# Mutational study of a minibinder against an ApeI dehydratase-like protein

The target was an ApeI dehydratase-like domain-containing protein from Enterobacterales. Its binding site combined the edge of a β-strand, a neighboring patch of helix and the surrounding loops. A 74-residue minibinder paired its first strand with that edge and laid its first helix alongside. The structures and binding outcomes described here are all computed predictions, with no measured affinities behind them.

Target sequence: MLPTELARHQVDNRAELLLRVDPDLFWFRGHFPDQPLLPGVAQLDWVMHYGILLLAPNHHFAAVENIKFQQPILPGSTLCLRISWLAEKRQLTFSYARIAGASETVASSGKIGLC

Starting binder: MSKMNKDRLREFLALLKFLYDNGIKVKMELDAGIFELRAKASKEGLEFLLFPQGRELTDKEWEDIEEIFRDVLN

Predicted starting complex, target first:
């Protein structure tokens, strides 16, 4: 289940997506009743979806490396997802940043290997 | 420990365990403000390093962390 895509900018081997984390996404069910959080599996799912669709077609998930969770992502958040594709390494690099007005805070980042 | 940090630690360990149980090598890091946790999953098992940040953790904070490790990994 994907977020709402508000904007997209793609140049060469890079993509930037502005996403709204809808509060009704099934990812929040059971995580957690008092304080819902976007689980890490959802973050990886979205990177793989957009990264493969836009940058690395005909590839499949192979590995996760150096993923870092720095800040929580909450329902209703606006995110900037930045993805780069390094074809020689078969690697997507990504970062999620929370956007609030003019400010932006990195929430997570990492590298995903494809095959 | 704050409810937010407890939940973030639970989700971090759940993802790590999921990847490990499926044979996927990974290095993961969590910055929970009061500590940084680094974890590695490999064929040798799970490895953890926890670094308090800014101050020492309290006994209650250590107890909360240990409880969550037991709950998620066992």
């Amino acid at each position: 289940m994907l977020p709402t895509e508000l904007a997209r900018h793609q140049v060469d081997n890079r993509a930037e997506l502005l996403l709204r984390v809808d509060p009704d996404l099934f990812w929040f069910r059971g995580h957690f009743p008092d304080q819902p959080l976007l689980p890490g599996v959802a973050q990886l799912d979205w990177v793989m979806h957009y990264g493969i669709l836009l940058l690395a077609p005909n590839h499949h998930f192979a590995a996760v490396e150096n993923i870092k969770f720095q800040q929580p992502i909450l329902p209703g958040s606006t995110l900037c997802l930045r993805i780069s594709w390094l074809a020689e390494k078969r690697q997507l690099t990504f970062s999620y940043a929370r956007i609030a007005g003019a400010s932006e805070t990195v929430a997570s980042s990492g590298k995903i290997g494809l095959c | 420990m704050s409810k937010m940090n407890k939940d973030r630690l639970r989700e971090f360990l759940a993802l790590l365990k999921f990847l490990y149980d499926n044979g996927i090598k990974v290095k993961m890091e969590l910055d929970a403000g009061i500590f940084e946790l680094r974890a590695k999953a490999s064929k040798e098992g799970l490895e953890f390093l926890l670094f308090p940040q800014g101050r020492e953790l309290t006994d209650k904070e250590w107890e909360d962390i240990e409880e969550i490790f037991r709950d998620v990994l066992n």

Each variant was made from the best design so far and compared with it. All mutations were in the binder.

## Glu29→Ile

Glu29, in the binder's first strand, formed backbone hydrogen bonds with target Ile67 and Phe69 and a salt bridge with target Lys68. Replacing it with isoleucine gave a better predicted binder, and the mutation was carried forward.

Ile29 kept the backbone bonds and lay against Lys68, which now paired with binder Glu36. A β-branched residue favors strand geometry, so isoleucine may have steadied the pairing while another glutamate supplied the charge.

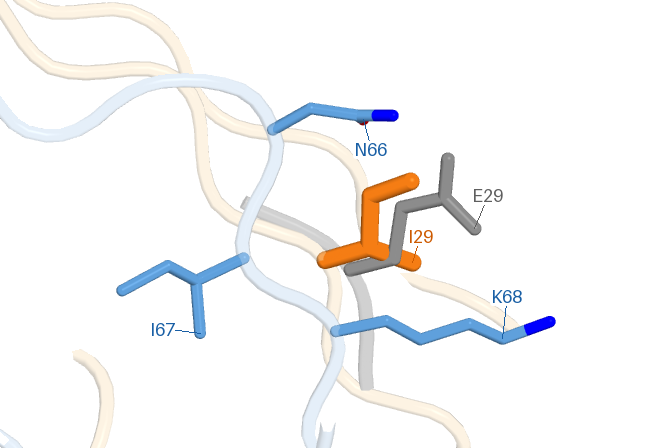
Glu29→Ile beside target Asn66, Ile67 and Lys68, with the old side chain in gray, the new one in orange and target residues in blue. In every panel, a dashed line is a polar contact in that particular model; the text counts only contacts that most of the models share.

## Asp7→Ala and Val26→Ala

Asp7, in the first helix, rested against target Phe32, while Val26, in the first strand, met target Val64. With alanine at both positions, the variant was a better predicted binder and became the best design so far.

Both contacts survived, and Ala7 also reached target Gln35. Binder Leu19 gained contact with Val64, target Leu37 met binder Glu11 in place of Met4, and the Glu36 salt bridge disappeared. Removing a charge beside an aromatic ring may have helped, as may a closer fit around Val64, but neither mutation was tested alone.

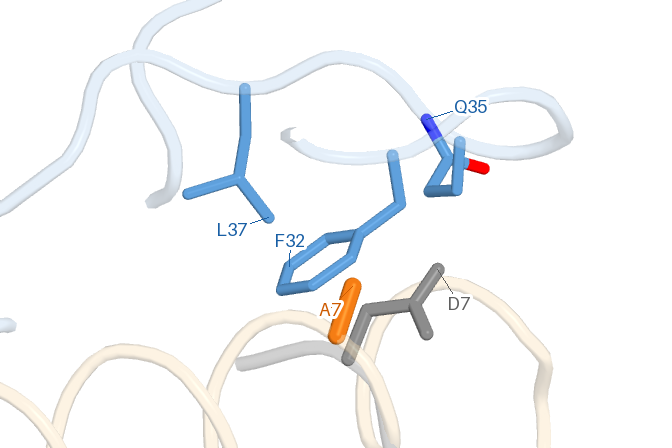
Asp7→Ala with target Phe32, Gln35 and Leu37.

## Ile24→Leu

Ile24, in the loop before the first strand, touched target Phe61 and Ala63. Its isomer leucine made neither a better nor a poorer predicted binder, so isoleucine stayed. Leu24 retained only the Phe61 contact, suggesting some latitude in the shape of this hydrophobic side chain.

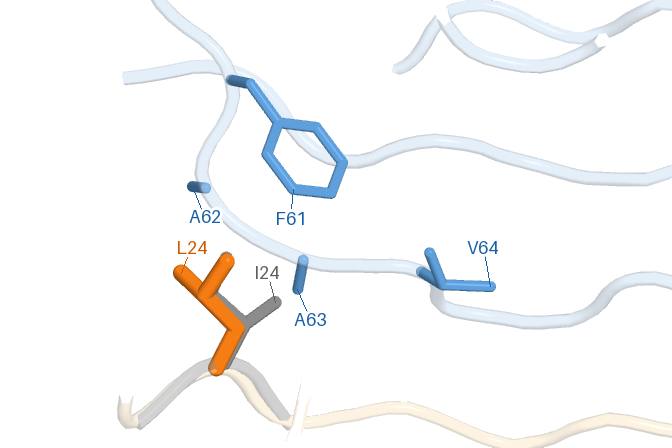
Ile24→Leu near target Phe61, Ala62, Ala63 and Val64.

## Met4→His and Met28→Val

Binder Met4 lay against target Gln35 and Pro72, whereas Met28 only grazed target Val64, Ile67 and Phe69. Changing them to histidine and valine, respectively, produced a poorer predicted binder, which was set aside.

His4 kept Pro72 but lost Gln35, and Val28 no longer reached Phe69, although binder Phe18 gained contact with target Val41. The flexible methionines may have fitted their spaces better than the replacements did. Either mutation could have caused the decline.

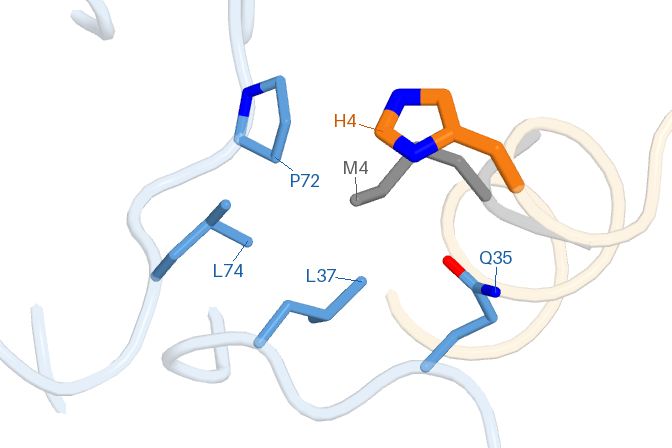
Met4→His among target Gln35, Leu37, Pro72 and Leu74.

## Ala26→Phe

Binder Ala26, which sat against target Val64, was changed to phenylalanine. The result was a far poorer predicted binder, and alanine was retained.

Phe26 still touched Val64, so the contacts alone did not explain the loss. A plausible inference is that the position had room for alanine or valine, but could not take an aromatic ring without straining the strand pairing or the binder's fold.

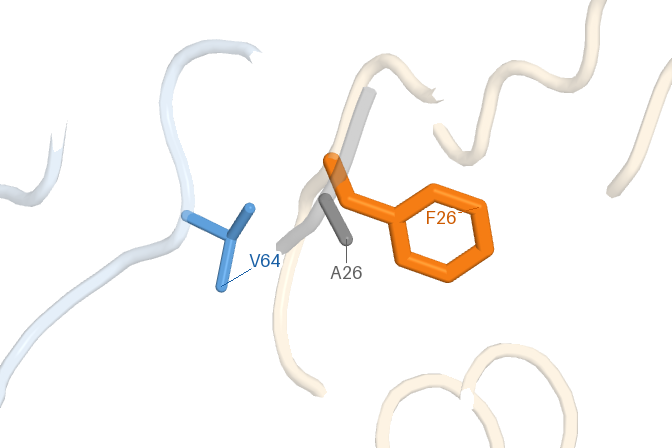
Ala26→Phe opposite target Val64.

## Glu11→Asp, Phe51→Thr and Trp62→Tyr

Glu11, in the first helix, hydrogen-bonded to target His31 and also touched target Phe32, Leu37 and Pro39. Phe51, in the binder's third strand, and Trp62, in its second helix, had no persistent contact with the target. Mutating them to aspartate, threonine and tyrosine yielded a better predicted binder, and all three mutations were kept.

Asp11 preserved the glutamate's contacts and added a hydrogen bond to the backbone of target Gly40. Its shorter side chain may have placed the carboxylate well for that backbone amide. Thr51 and Tyr62 stayed off the interface but could have acted through the fold, so the gain cannot be assigned to Asp11 alone.

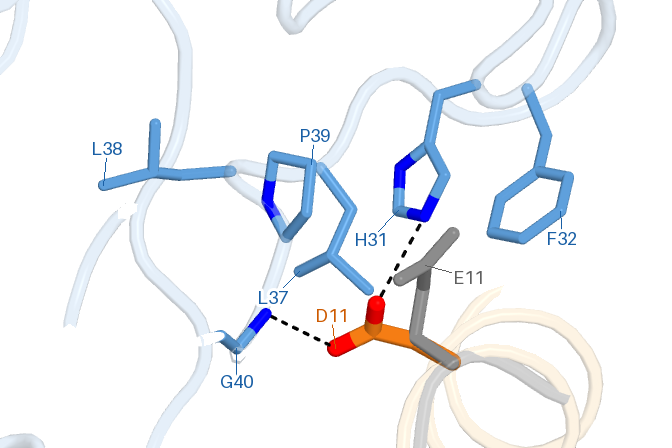
Glu11→Asp with target His31, Phe32, Leu37, Leu38, Pro39 and Gly40.

## Arg10→Ile, Ile29→Tyr and Leu30→Lys

In the first helix, Arg10 leaned on target Phe32. In the first strand, Ile29 lay against target Lys68, and Leu30 brushed target Phe69. The variant carrying isoleucine, tyrosine and lysine at these positions was a far poorer predicted binder and was dropped.

Those contacts and the backbone bonds of position 29 persisted, and Tyr29 added target Asn66, so the interface offered no clear explanation. Because side chains alternate along a strand, Leu30 probably pointed toward the hydrophobic interior, where a lysine would be costly. The other mutations may also have contributed.

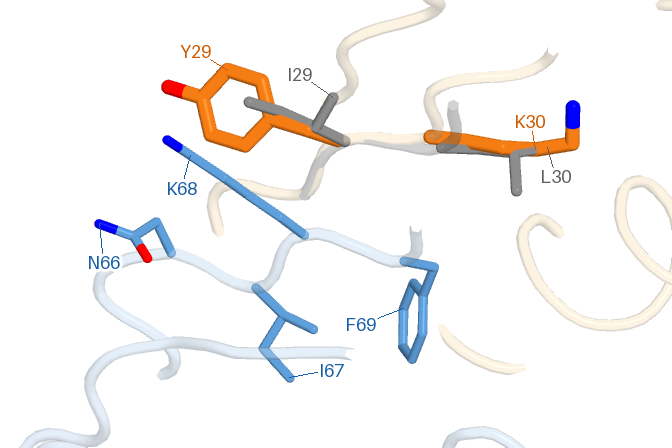
Ile29→Tyr and Leu30→Lys along target Asn66, Ile67, Lys68 and Phe69.

## Arg8→Met

From the first helix, Arg8 hydrogen-bonded to the backbone of target Phe69 and Gln70 and touched target Leu37, Gln71 and Pro72. Methionine here gave a comparable predicted binder and was not adopted.

Met8 lost the hydrogen bonds and kept only Gln71 and Pro72. New contacts from binder Ala7 to Leu37 and from binder Asp31 to Gln70 may have compensated.

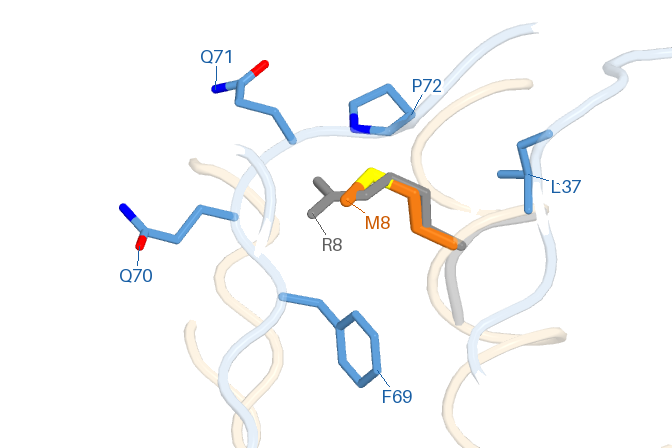
Arg8→Met beside target Leu37, Phe69, Gln70, Gln71 and Pro72.

## Phe18→Met and Asp64→Glu

Neither Phe18, in the binder's first helix, nor Asp64, in its second, consistently touched the target. Exchanging them for methionine and glutamate left predicted binding about level, and the best design so far stood.

Met18 reached target Val41, Glu64 remained off the interface, and binder Asp11 lost contact with target Phe32. These small shifts may have offset each other.

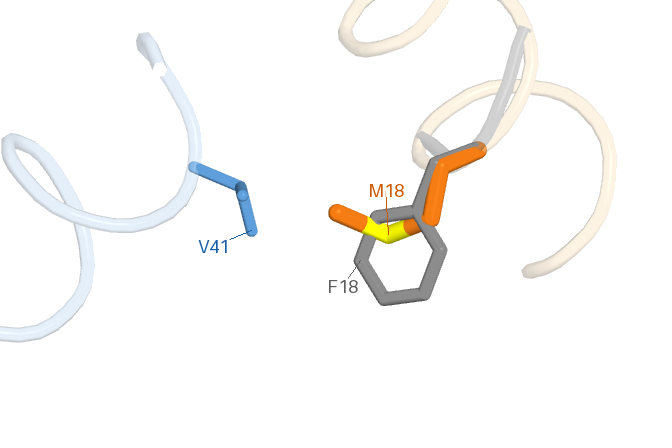
Phe18→Met near target Val41.

## Lys27→Thr

Binder Lys27 paired through backbone hydrogen bonds with target Val64 and Ile67. The threonine variant was about as good a predicted binder, and lysine remained. Thr27 made the same bonds, as would be expected if this strand position worked mainly through its backbone.

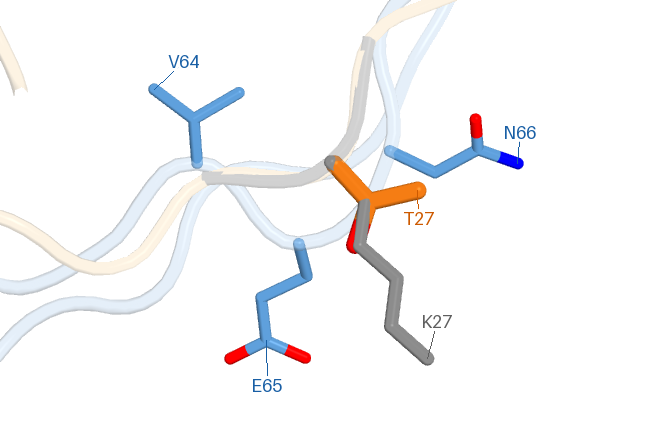
Lys27→Thr alongside target Val64, Glu65 and Asn66.

## Leu15→Gln and Ile29→Phe

Leu15, in the first helix, covered target Gly40, Val41 and Phe69, while binder Ile29 flanked target Lys68. With glutamine and phenylalanine in their places, the design was a similar predicted binder, and neither mutation was kept.

Gln15 held the same contacts and added a hydrogen bond to the Gly40 backbone, perhaps repaying the cost of placing a polar group there. Phe29 maintained both the strand pairing and the Lys68 contact.

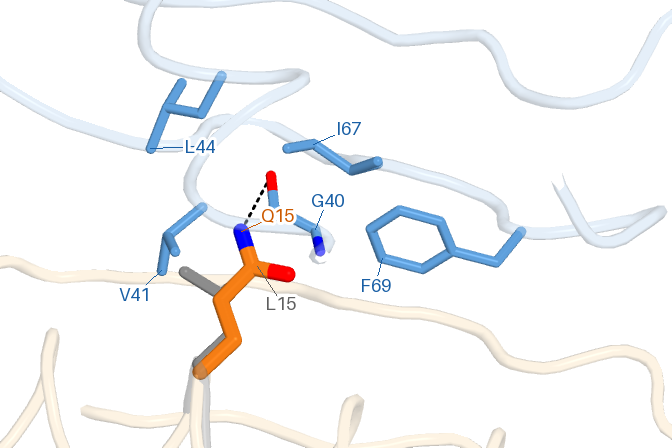
Leu15→Gln among target Gly40, Val41, Leu44, Ile67 and Phe69.

## Lys3→Ser and Ile29→Thr

Lys3, near the start of the first helix, made only glancing contact with target Asp34 and Gln35. It became serine, while Ile29, beside target Lys68, became threonine. Predicted binding hardly moved, and the variant was not carried forward.

Ser3 hydrogen-bonded to Gln35, and Thr29 reproduced the contacts of isoleucine. Threonine is also β-branched and probably suited the strand, while a hydrogen bond at the rim may gain little in competition with water.

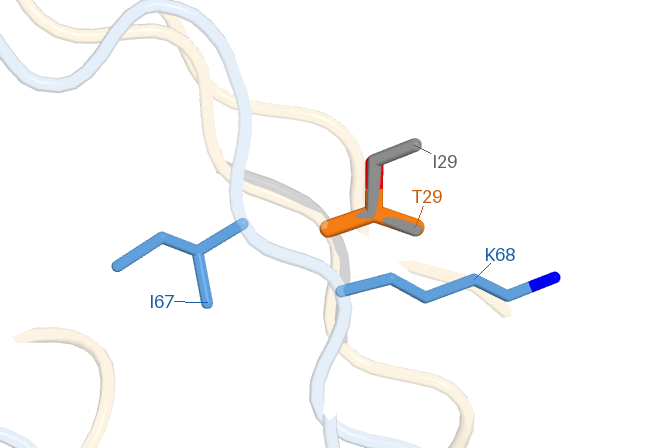
Ile29→Thr next to target Ile67 and Lys68.

## Lys3→Asn

Binder Lys3, at the fringe of target Asp34 and Gln35, was next changed to asparagine. This made a roughly equivalent predicted binder, so lysine stayed. Asn3 skimmed the same residues, suggesting that the lysine's charge contributed little.

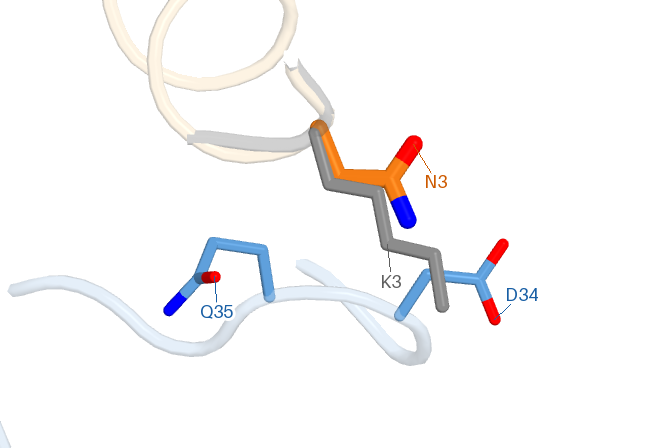
Lys3→Asn near target Asp34 and Gln35.

## Ala26→Met and Met28→Trp

On one face of the binder's first strand, Ala26 met target Val64, and Met28 lightly touched target Val64, Ile67 and Phe69. Enlarging them to methionine and tryptophan made a far poorer predicted binder, which was discarded.

Trp28 pressed against Ile67 and binder Leu15 reached target Leu44, but Met26 only grazed Val64. Binder Leu19 lost target Phe61 and Val64, and binder Ile24 lost target Ala63. The added bulk probably wedged this end of the interface apart. That reading agrees with Ala26→Phe, although the share of each mutation is unknown.

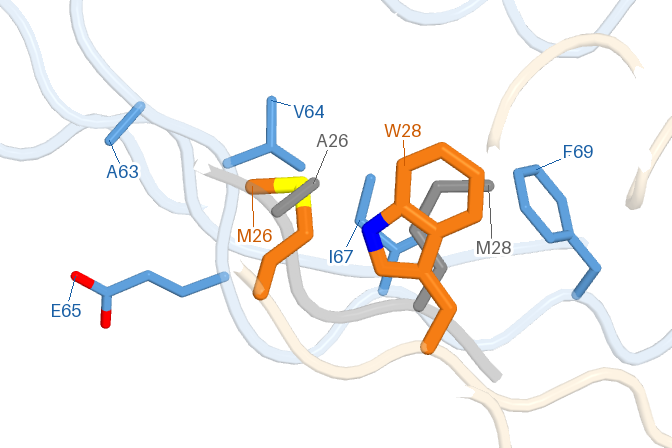
Met28→Trp and Ala26→Met facing target Ala63, Val64, Glu65, Ile67 and Phe69.

## Arg8→Tyr

Binder Arg8, with its hydrogen bonds to the backbone of target Phe69 and Gln70, was replaced by tyrosine. The variant was no better or poorer as a predicted binder, and arginine was retained.

Tyr8 touched target Leu37 and the stretch from Phe69 to Pro72, bonding to the backbone of Gln70 and Gln71. Binder Asp31 also reached Gln70. Arginine, methionine and tyrosine all covered Gln71 and Pro72, which may have mattered more than any particular hydrogen bond.

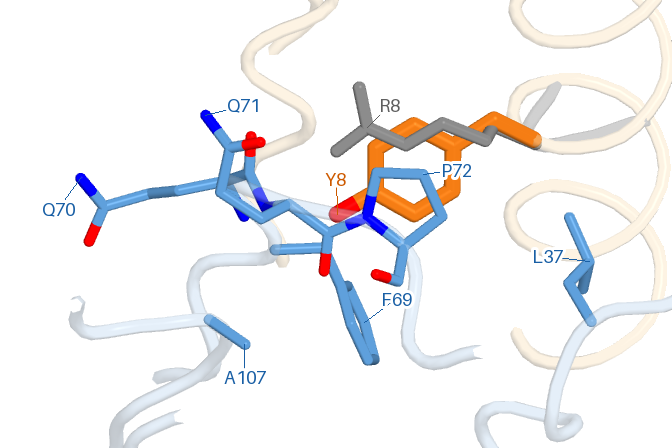
Arg8→Tyr with target Leu37, Phe69, Gln70, Gln71, Pro72 and Ala107.

## Ala7→Met

Binder Ala7 touched target Phe32 and Gln35. Lengthening it to methionine gave much the same predicted binder, and alanine stayed. Met7 met the same partners, so its extra length presumably found little additional surface.

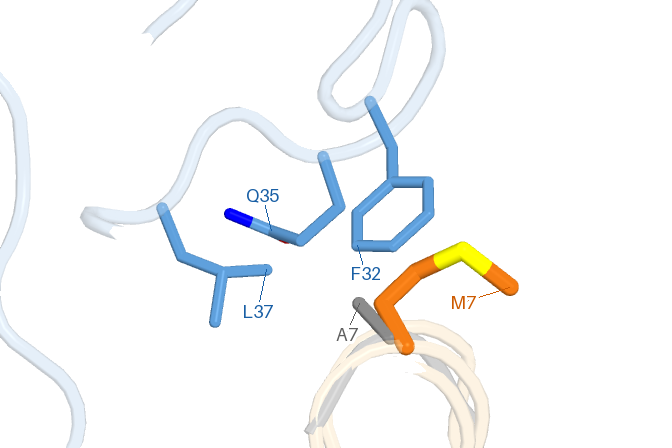
Ala7→Met beside target Phe32, Gln35 and Leu37.

## The final design

The best design overall carried Asp7→Ala, Glu11→Asp, Val26→Ala, Glu29→Ile, Phe51→Thr and Trp62→Tyr. It was a far better predicted binder than the starting design, and its interface was modelled with confidence.

Final binder: MSKMNKARLRDFLALLKFLYDNGIKAKMILDAGIFELRAKASKEGLEFLLTPQGRELTDKEYEDIEEIFRDVLN

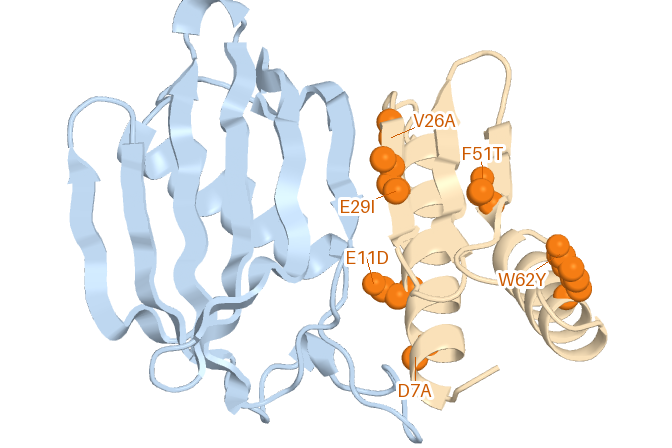
The final complex, with the target in pale blue, the binder in pale orange and side chains that differ from the start as orange spheres.

## What this target wants from a binder

The predictions favored a strand that paired with target Val64, Ile67 and Phe69 through the backbone of binder positions 25, 27, 29 and 31. At position 29, isoleucine was preferred to glutamate, and threonine or phenylalanine was tolerated in combination with other mutations. A small alanine at position 26 suited target Val64, with hydrophobic Leu19 and Ile24 of the binder covering the patch around target Phe61.

Along the binder's helix, the favored design placed a short carboxylate at position 11 beside target His31 and Gly40, and hydrophobic Phe12 and Leu15 against target Phe69. Position 8 accepted varied large side chains over target Gln71 and Pro72, position 7 accepted alanine or methionine, and position 3 was permissive.

The predictions argued most clearly against bulk at binder position 26. Replacing Met4 or Met28, or putting a charge at position 30, also warrants caution, although those mutations were tested only in combination.